# Shaping an antibody Fv against a DUF4426 protein

The surface covered by this antibody is made mostly of β-strands with a few adjoining loop residues, and it mixes aromatic, polar and charged side chains. It belongs to a DUF4426 domain-containing protein from a Gammaproteobacteria bacterium.

Target sequence: MKHFVWISLLYSSQVYCQQVQNWKDYDIHYSTFSSKLIPVDVATAHNIVRAENRIIINVSIRKKEVPVSAEIRGTAFNLLSQEIELTFTEVREQQAIYYIASQIVNEKDTVSLQIFIKPKPEKDTYKLEFTRQYY

Starting Fv: VH: EVKLLESGGGLVQPGGSQKLSCAASGFTFSNHNMSWVRQAPGKGLEWIGEIFAAWGDTNYTPSLKDKFIISRDNAKNTLYLQMSKVRSEDTALYYCARRLLNFANYWGQGTTLTVSS VL: DIVMTQAAFSNPVTLGTSASISCRSSKSLVSSEGDTWLYWYLQKPGQSPQLLIYQGSNRFSGVPDRFSSSGSGTDFTLRISRVEAEDVGVYYCAQGLDYPYTFGGGTKLEIK

A model of the two together, with the target as the first chain:
């Protein structure tokens, strides 16, 4: 139940915010969603705080449908150009690998995200940049 | 306040080498991609290249890739441009820039390189 | 390389009236994710460039609301309402979609 529900939640909750970038032979899936969408038992197992003012940033890398581990770093910037370093935790669920960071957001904030991804066998870095507005 | 101060310009002979520096302050230098942009006298802006915050990977305008090397020293909050095999068309004002979302949001005052025989 | 095209001069404007500066790209600047990777810079006489507009139409911090940008994936317009003397300079559009990043040739704003 926990593993199945977690995987289903990630896929279903990503419908509005999930995007994919193709880079070399990799597909880089990313999304943001409310931390309150994480089941309580999963949040406890991974030390994730569930709160109205917290979002999850999720990154998953696949090469030809096979999950790939990566080195990952990132920074979040707000409307005032204030910056906070993102801490990504690797989460392995069944046949999936996710990189998850948690970030406090203010209501009606625009957050600019800069995420660097180096898939394990790769020598080059992919730069993932996007914005999200939170109401 | 974000500050970027370029130095190391001056007169260089064709075929020579020069290293430009950019001192950064007022922000967490190690979190930011940095770039070099130049402007020849009376001309527009030309992107030279960038260096990533993470792991120091670089990207260049292809025609400059073999001549210019961008590096950074995060402990000194300093960006560098090593130039080699300079030619008269490399005469320009060289700007250090901080980048976010593939754009330069802060620029230094620039330092002038003059290549003349 | 993506070519950014601008006229070298704007039509001269009277202080307090509107100015428009056009920019055309050789390729759509809208990514597959829907982001527009267009930027506008102002270079005032004797100064370094300063950012005005990022990611299509967003004003950078501290930029007055009399500056705005509009356009479709290849044709863009920077509009300056109520032009002031301090707006004199060269306006550059730029793209951040594909390496190498490129600038337009710049458009000089002229005051009558």
């Amino acid at each position: 139940m926990k593993h199945f529900v977690w995987i289903s939640l990630l896929y279903s909750s990503q419908v509005y915010c999930q995007q994919v970038q193709n880079w070399k032979d990799y597909d880089i899936h990313y999304s943001t969603f409310s931390s309150k969408l994480i089941p309580v038992d999963v949040a406890t197992a991974h030390n994730i705080v569930r709160a109205e003012n917290r979002i999850i940033i999720n990154v998953s890398i696949r090469k030809k449908e096979v999950p790939v581990s990566a080195e990952i770093r990132g920074t979040a910037f707000n409307l005032l150009s204030q910056e906070i370093e993102l801490t990504f935790t690797e989460v392995r669920e069944q046949q999936a690998i996710y990189y998850i960071a948690s970030q406090i957001v203010n209501e009606k904030d625009t957050v600019s995200l800069q995420i660097f991804i180096k898939p394990k066998p790769e020598k080059d870095t992919y730069k993932l940049e996007f914005t999200r507005q939170y109401y | 306040e974000v500050k970027l101060l370029e130095s190391g310009g001056g007169l260089v002979q064709p075929g020579g080498s020069q290293k430009l520096s950019c001192a950064a302050s007022g922000f967490t230098f190690s979190n930011h991609n940095m770039s070099w942009v130049r402007q020849a006298p009376g001309k527009g802006l030309e992107w030279i290249g960038e260096i990533f915050a993470a792991w120091g990977d670089t990207n260049y305008t292809p025609s400059l890739k073999d001549k210019f090397i961008i590096s950074r020293d995060n402990a000194k909050n300093t960006l560098y441009l090593q130039m080699s095999k300079v030619r008269s068309e490399d005469t320009a004002l060289y700007y250090c820039a901080r980048r976010l979302l593939n754009f330069a949001n802060y620029w230094g005052q620039g330092t002038t390189l003059t290549v003349s025989s | 390389d993506i070519v950014m095209t601008q006229a070298a001069f704007s039509n001269p404007v009277t202080l307090g009236t509107s100015a428009s500066i056009s920019c055309r790209s050789s390729k759509s600047l809208v990514s597959s994710e829907g982001d527009t990777w267009l930027y506008w810079y102002l270079q005032k006489p004797g100064q370094s460039p300063q950012l005005l507009i990022y990611q299509g139409s967003n004003r950078f911090s501290g930029v007055p609301d009399r500056f705005s940008s509009s356009g479709s994936g290849t044709d863009f317009t920077l509009r300056i309402s109520r032009v002031e003397a301090e707006d004199v300079g060269v306006y550059y559009c730029a793209q951040g979609l594909d390496y190498p990043y490129t600038f337009g040739g710049g458009t000089k704003l002229e005051i009558k």

All structures and outcomes here are computed, and none has been tested experimentally. Antibody residues are marked VH or VL and numbered sequentially along each chain; unmarked residues are the target's. Each design edits the baseline, the best sequence so far.

## Design 1

What comes of changing VH phenylalanine 27 to arginine, phenylalanine 52 to tryptophan, aspartate 57 to glutamate and leucine 101 to arginine?

The design is inferior by the score, so the starting sequence stays. In CDR-H3, VH Arg101 reaches Phe77, Ser112, Gln114 and Thr131 but gives up leucine's packing and backbone hydrogen bond with Glu129. In CDR-H2, VH Glu57 gains a salt bridge to Lys118, and VH Trp52 keeps phenylalanine's partners. VH Arg27 makes no lasting contact. Nearby packing on Phe77 and Phe116 is lost, which may outweigh the new polar bonds.

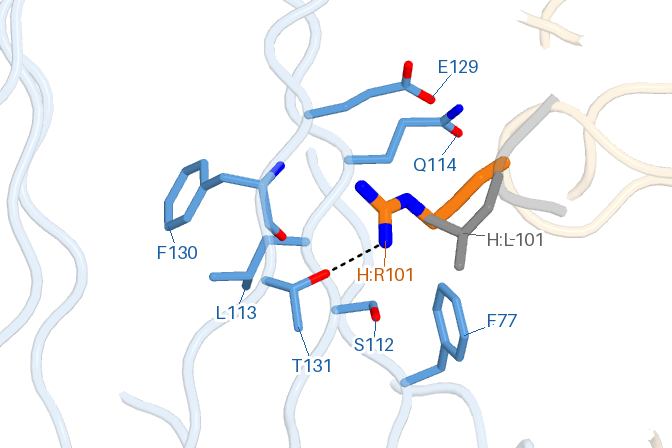
VH leucine 101 to arginine near Phe77, Ser112, Gln114, Glu129 and Thr131, with the old side chain gray (overlaid on the new pose), the new one orange and target residues blue. Only one of the repeated predictions is pictured each time, with dashes for its possible hydrogen bonds; the text goes by what most predictions agree on, which may be fewer bonds.

## Design 2

How does the Fv respond to VH phenylalanine 52 to tyrosine, alanine 53 to leucine and glycine 56 to aspartate, with VL tryptophan 37 to tyrosine?

It is superior by the score, and all four edits enter the baseline. VH Tyr52 still lies against Phe116, Thr125 and Lys127. VH Leu53 keeps alanine's contact with Phe116 and adds packing and a backbone hydrogen bond to Arg73. Neighboring VH Trp55 gains contacts with Glu71 and Ile117. VH Asp56 and VL Tyr37 make little or no contact. A better-seated CDR-H2 is plausible, though no single edit can be credited.

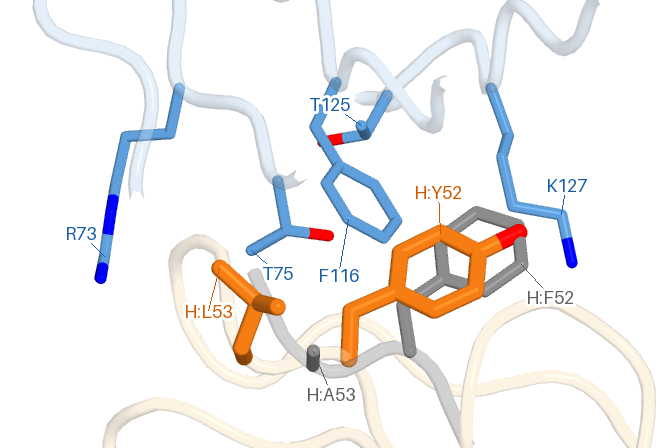
VH phenylalanine 52 to tyrosine and alanine 53 to leucine, with Arg73, Thr75, Phe116, Thr125 and Lys127.

## Design 3

What follows from VH arginine 99 to glutamate and asparagine 105 to aspartate?

By the score this pair is superior, and it joins the baseline. Neither new CDR-H3 side chain contacts the target steadily; of the old ones, only VH Asn105 grazed Glu83. VH Arg98 even loses its salt bridge to Glu83. The contacts do not explain the gain.

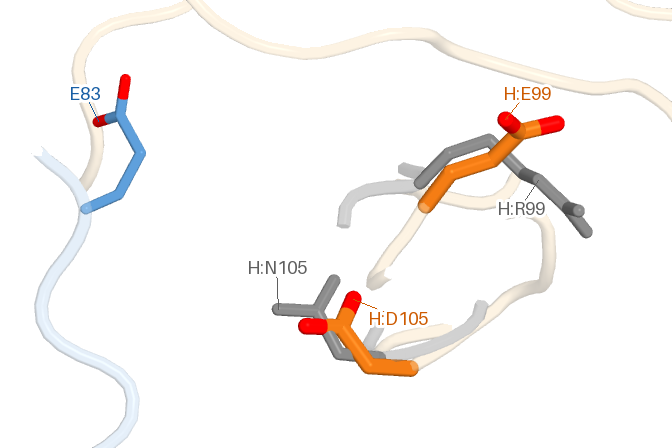
VH arginine 99 to glutamate and asparagine 105 to aspartate, shown with Glu83.

## Design 4

What about VH leucine 101 to glycine and asparagine 102 to threonine, with VL glutamate 33 to aspartate and tyrosine 37 to phenylalanine?

The score is about level, and the baseline stands. VH Gly101 trades packing on Phe77 and Ser112 for a backbone bond to Gln114, while VH Phe103 moves against Phe77, perhaps compensating. VH Thr102 bonds to Glu129 but loses Gln114 and Lys127. In CDR-L1, VL Asp33 preserves the salt bridge to Arg132, and VL Phe37 rests on Glu129.

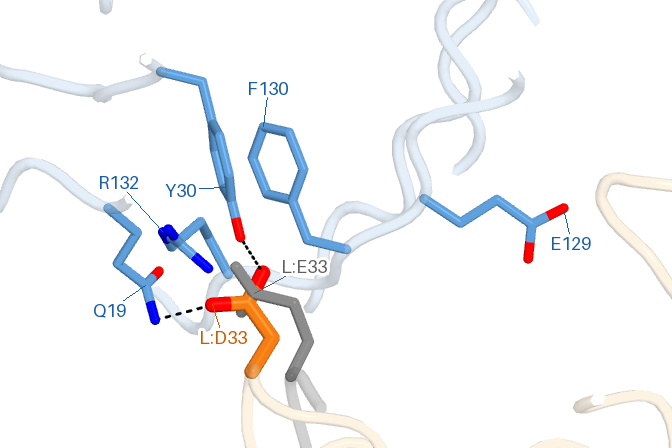
VL glutamate 33 to aspartate, with Gln19, Tyr30, Glu129, Phe130 and Arg132.

## Design 5

What happens with VH leucine 53 to proline, aspartate 56 to glycine, aspartate 57 to alanine and asparagine 102 to threonine?

This design is far inferior by the score and is dropped. VH Pro53 still touches Phe116, but the backbone bond to Arg73 disappears. VH Ala57 cannot hydrogen-bond to Thr125 as aspartate did, and VH Thr102 again bonds only to Glu129. Since design 4 tolerated that threonine, suspicion falls on CDR-H2, which proline and glycine could reshape.

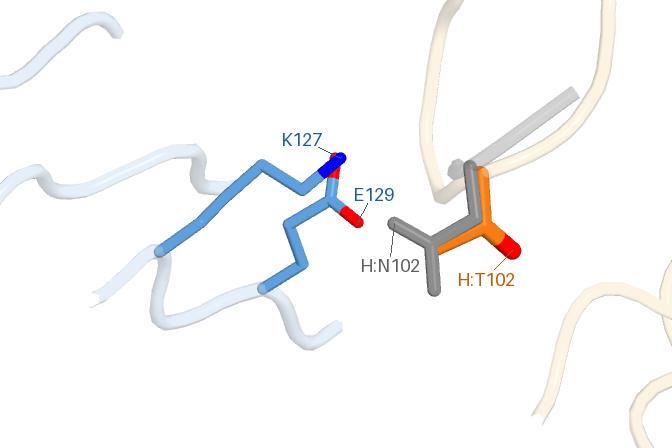
VH asparagine 102 to threonine beside Lys127 and Glu129, with the old binder overlaid on the new pose.

## Design 6

What is the effect of VH tyrosine 52 to aspartate and tryptophan 55 to phenylalanine?

The score rates it far inferior, leaving the baseline unchanged. VH Asp52 keeps Phe116 but loses Thr125 and Lys127. VH Phe55 lacks the indole NH that can bond to Glu71, and its smaller ring no longer reaches Ile72 or Ile117. Shrinking both side chains probably leaves this patch poorly covered.

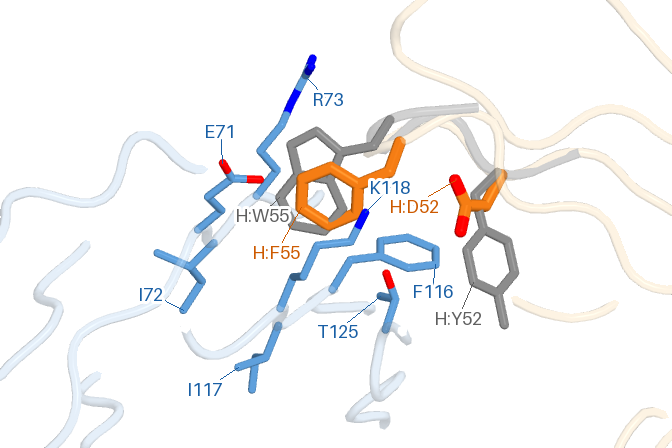
VH tyrosine 52 to aspartate and tryptophan 55 to phenylalanine, with Glu71, Ile72, Phe116, Ile117, Lys118 and Thr125.

## Design 7

Where do VH asparagine 31 to leucine and VL glutamate 33 to arginine lead?

They are roughly even with the baseline by the score and are not kept. VH Leu31, in CDR-H1, settles on Glu83 and Glu85, which asparagine only brushed. VL Arg33 gives up the Arg132 salt bridge but hydrogen-bonds to Gln21 and the Glu129 backbone. This spot seems to offer partners for either charge.

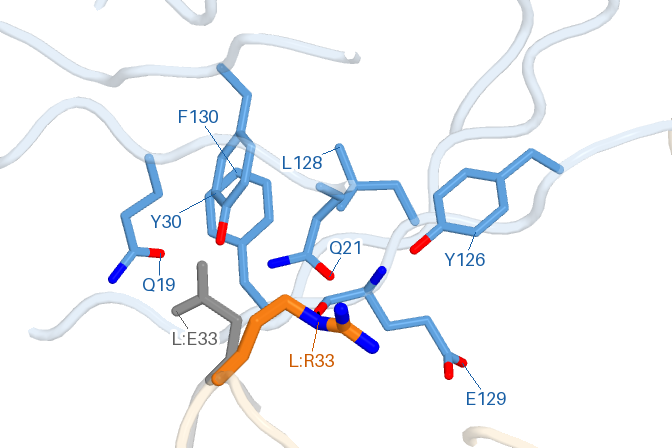
VL glutamate 33 to arginine, with Gln19, Gln21, Tyr30, Glu129 and Phe130.

## Design 8

How do VH asparagine 33 to serine, tyrosine 52 to leucine, leucine 53 to alanine and aspartate 56 to glycine fare?

Together they are inferior by the score and are discarded. The shorter VH Ser33 loses the hydrogen bond to Gln114, and VH Ala53 loses the backbone bond to Arg73. VH Leu52 keeps tyrosine's partners, and VH Gly56 stays out of contact. The pose shifts and CDR-H3 leaves Phe77, suggesting that the original side chains help position the whole Fv.

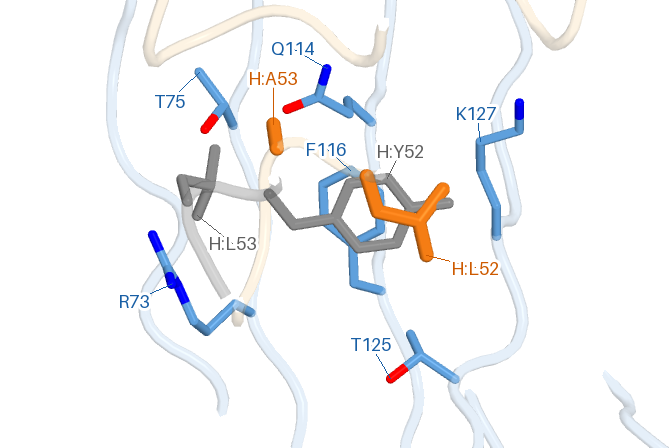
VH tyrosine 52 to leucine and leucine 53 to alanine, with Arg73, Gln114, Phe116, Thr125 and Lys127.

## Design 9

What do VH leucine 53 to glutamine and VL serine 32 to histidine do?

The score hardly moves, so the baseline holds. VH Gln53 stays on Phe116 and exchanges the backbone bond to Arg73 for a hydrogen bond to Thr75. VL His32 loses serine's bond to Gln21. A long polar side chain appears acceptable at VH 53.

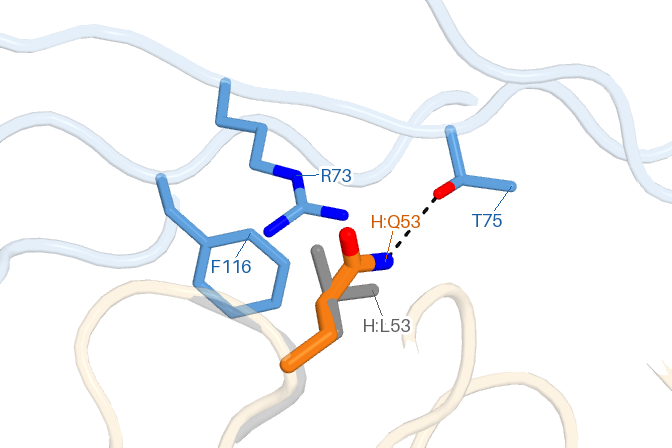
VH leucine 53 to glutamine, with Arg73, Thr75 and Phe116.

## Design 10

What results from VH aspartate 57 to alanine and VL tyrosine 37 to phenylalanine?

The design is comparable by the score and is not adopted. VH Ala57 forfeits the hydrogen bond to Thr125, while VL Phe37 packs on Glu129, which tyrosine only skimmed. Either both effects are small or they cancel, so this alanine alone is unlikely to explain design 5.

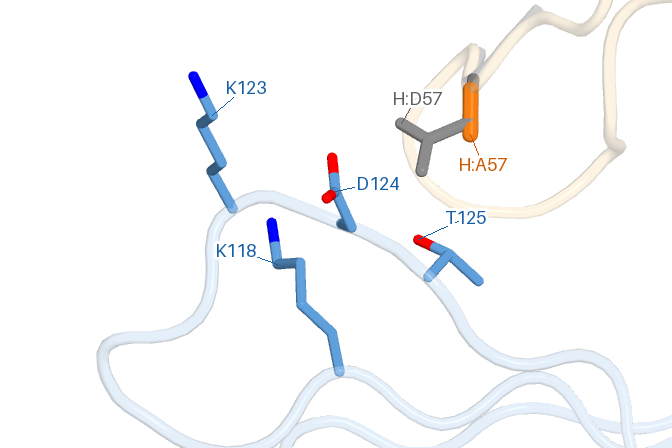
VH aspartate 57 to alanine, with Lys118, Lys123, Asp124 and Thr125.

## Design 11

What happens on changing VH leucine 53 to arginine and VL tyrosine 37 to tryptophan?

The result is superior by the score and becomes the baseline. VH Arg53 keeps leucine's contacts with Phe116 and Arg73, then adds a hydrogen bond to Thr75 and a salt bridge to Glu85. These apparently offset the positive charge of nearby Arg73. The restored VL Trp37 packs on Glu129. Phenylalanine did so too without an overall gain, which points to the arginine without isolating it.

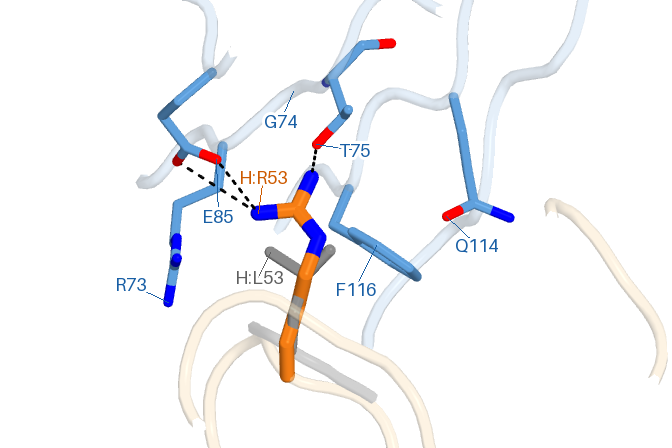
VH leucine 53 to arginine, with Arg73, Thr75, Glu85 and Phe116.

## Design 12

What comes of VH tryptophan 55 to lysine and VL aspartate 35 to serine?

Far inferior by the score, the pair is set aside. The prediction finds no reliable placement for the Fv, so new contacts cannot be read. VH Trp55 had covered a patch running from Glu71 across Phe116 to Thr125, and VL Asp35 had bonded to Thr131. A slender lysine is probably a poor substitute for that broad ring, especially beside Lys118.

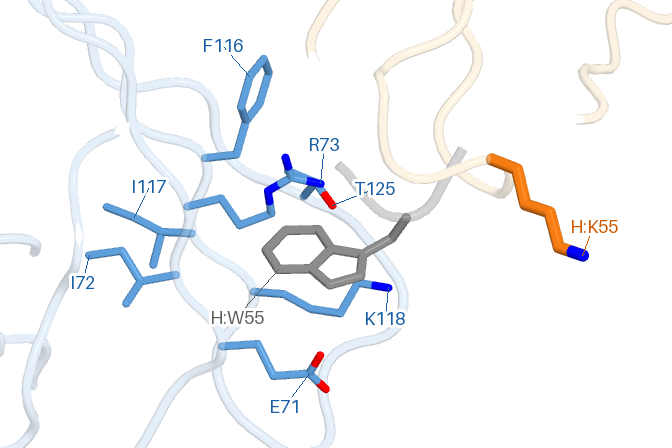
VH tryptophan 55 to lysine, overlaid on the earlier design's pose, with Glu71, Ile72, Phe116, Ile117, Lys118 and Thr125.

## Design 13

How does the design fare with VH glutamate 50 to arginine and arginine 53 to threonine?

It is far inferior by the score, and neither edit is kept. The binding arrangement is too uncertain to interpret. Threonine is presumably too short to reach Glu85 as VH Arg53 did. VH Glu50 only grazed Lys127, but an arginine there could repel or crowd it.

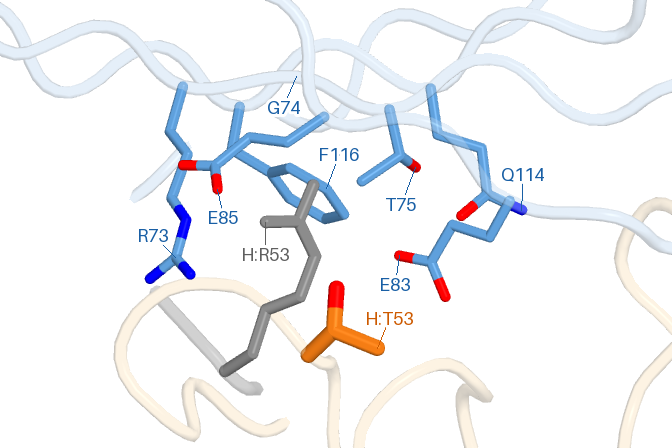
VH arginine 53 to threonine, shown with Arg73, Thr75, Glu85 and Phe116.

## Design 14

What follows from VH asparagine 33 to serine, tyrosine 52 to lysine and arginine 53 to alanine, with VL glutamate 33 to aspartate?

The score places it far below the baseline, an inferior design that is not kept. VH Ser33 loses the Gln114 bond, VH Lys52 loses contact with the like-charged Lys127, and VH Ala53 retains only Phe116. The pose shifts, and VL Asp33 turns from Arg132 toward Gln19 and Gln21. Design 4 tolerated that aspartate, so the VH edits are the likelier cause.

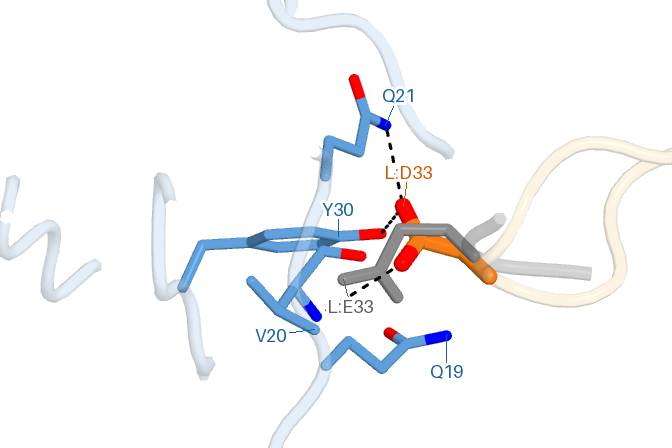
VL glutamate 33 to aspartate near Gln19, Gln21 and Tyr30, with the old binder overlaid on the new pose.

## What this target wants

Design 11 is the best overall, far superior to the start by the score and with a confidently predicted interface.

Its sequence: VH: EVKLLESGGGLVQPGGSQKLSCAASGFTFSNHNMSWVRQAPGKGLEWIGEIYRAWDDTNYTPSLKDKFIISRDNAKNTLYLQMSKVRSEDTALYYCARELLNFADYWGQGTTLTVSS VL: DIVMTQAAFSNPVTLGTSASISCRSSKSLVSSEGDTWLYWYLQKPGQSPQLLIYQGSNRFSGVPDRFSSSGSGTDFTLRISRVEAEDVGVYYCAQGLDYPYTFGGGTKLEIK

It differs from the start at VH Tyr52, Arg53, Asp56, Glu99 and Asp105.

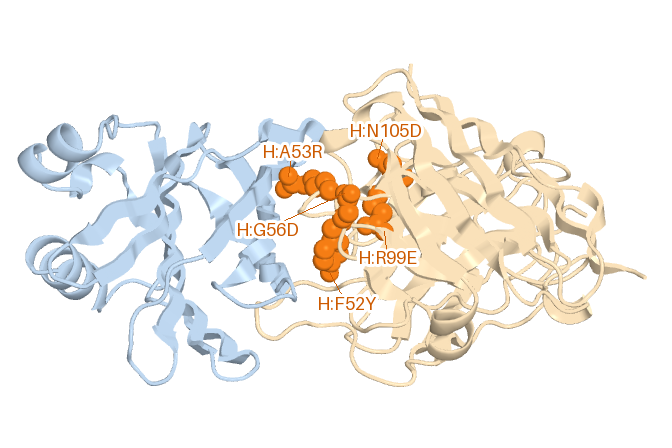
The final complex, with the target pale blue, the binder pale orange and side chains that differ from the start as orange spheres.

The predictions favor a CDR-H2 built around Phe116: tyrosine at VH 52, a broad tryptophan at VH 55 that also bonds to Glu71, and a long side chain at VH 53, preferably arginine reaching Thr75 and Glu85. Around this core, they favor VH Asn33 bonding to Gln114 and hydrophobic CDR-H3 side chains on Phe77. The acidic pair at VH 99 and 105 is also favored, for reasons the contacts leave open.

VH 31, 57, 101 and 102 and VL 32, 33 and 37 each accept a substitution in at least one combination. The predictions disfavor combinations that shrink VH 55, put a charge at VH 52, reverse the charge at VH 50, or replace the long side chain at VH 53 with a short one or proline. Every design combines edits, so these single-position preferences remain inferences.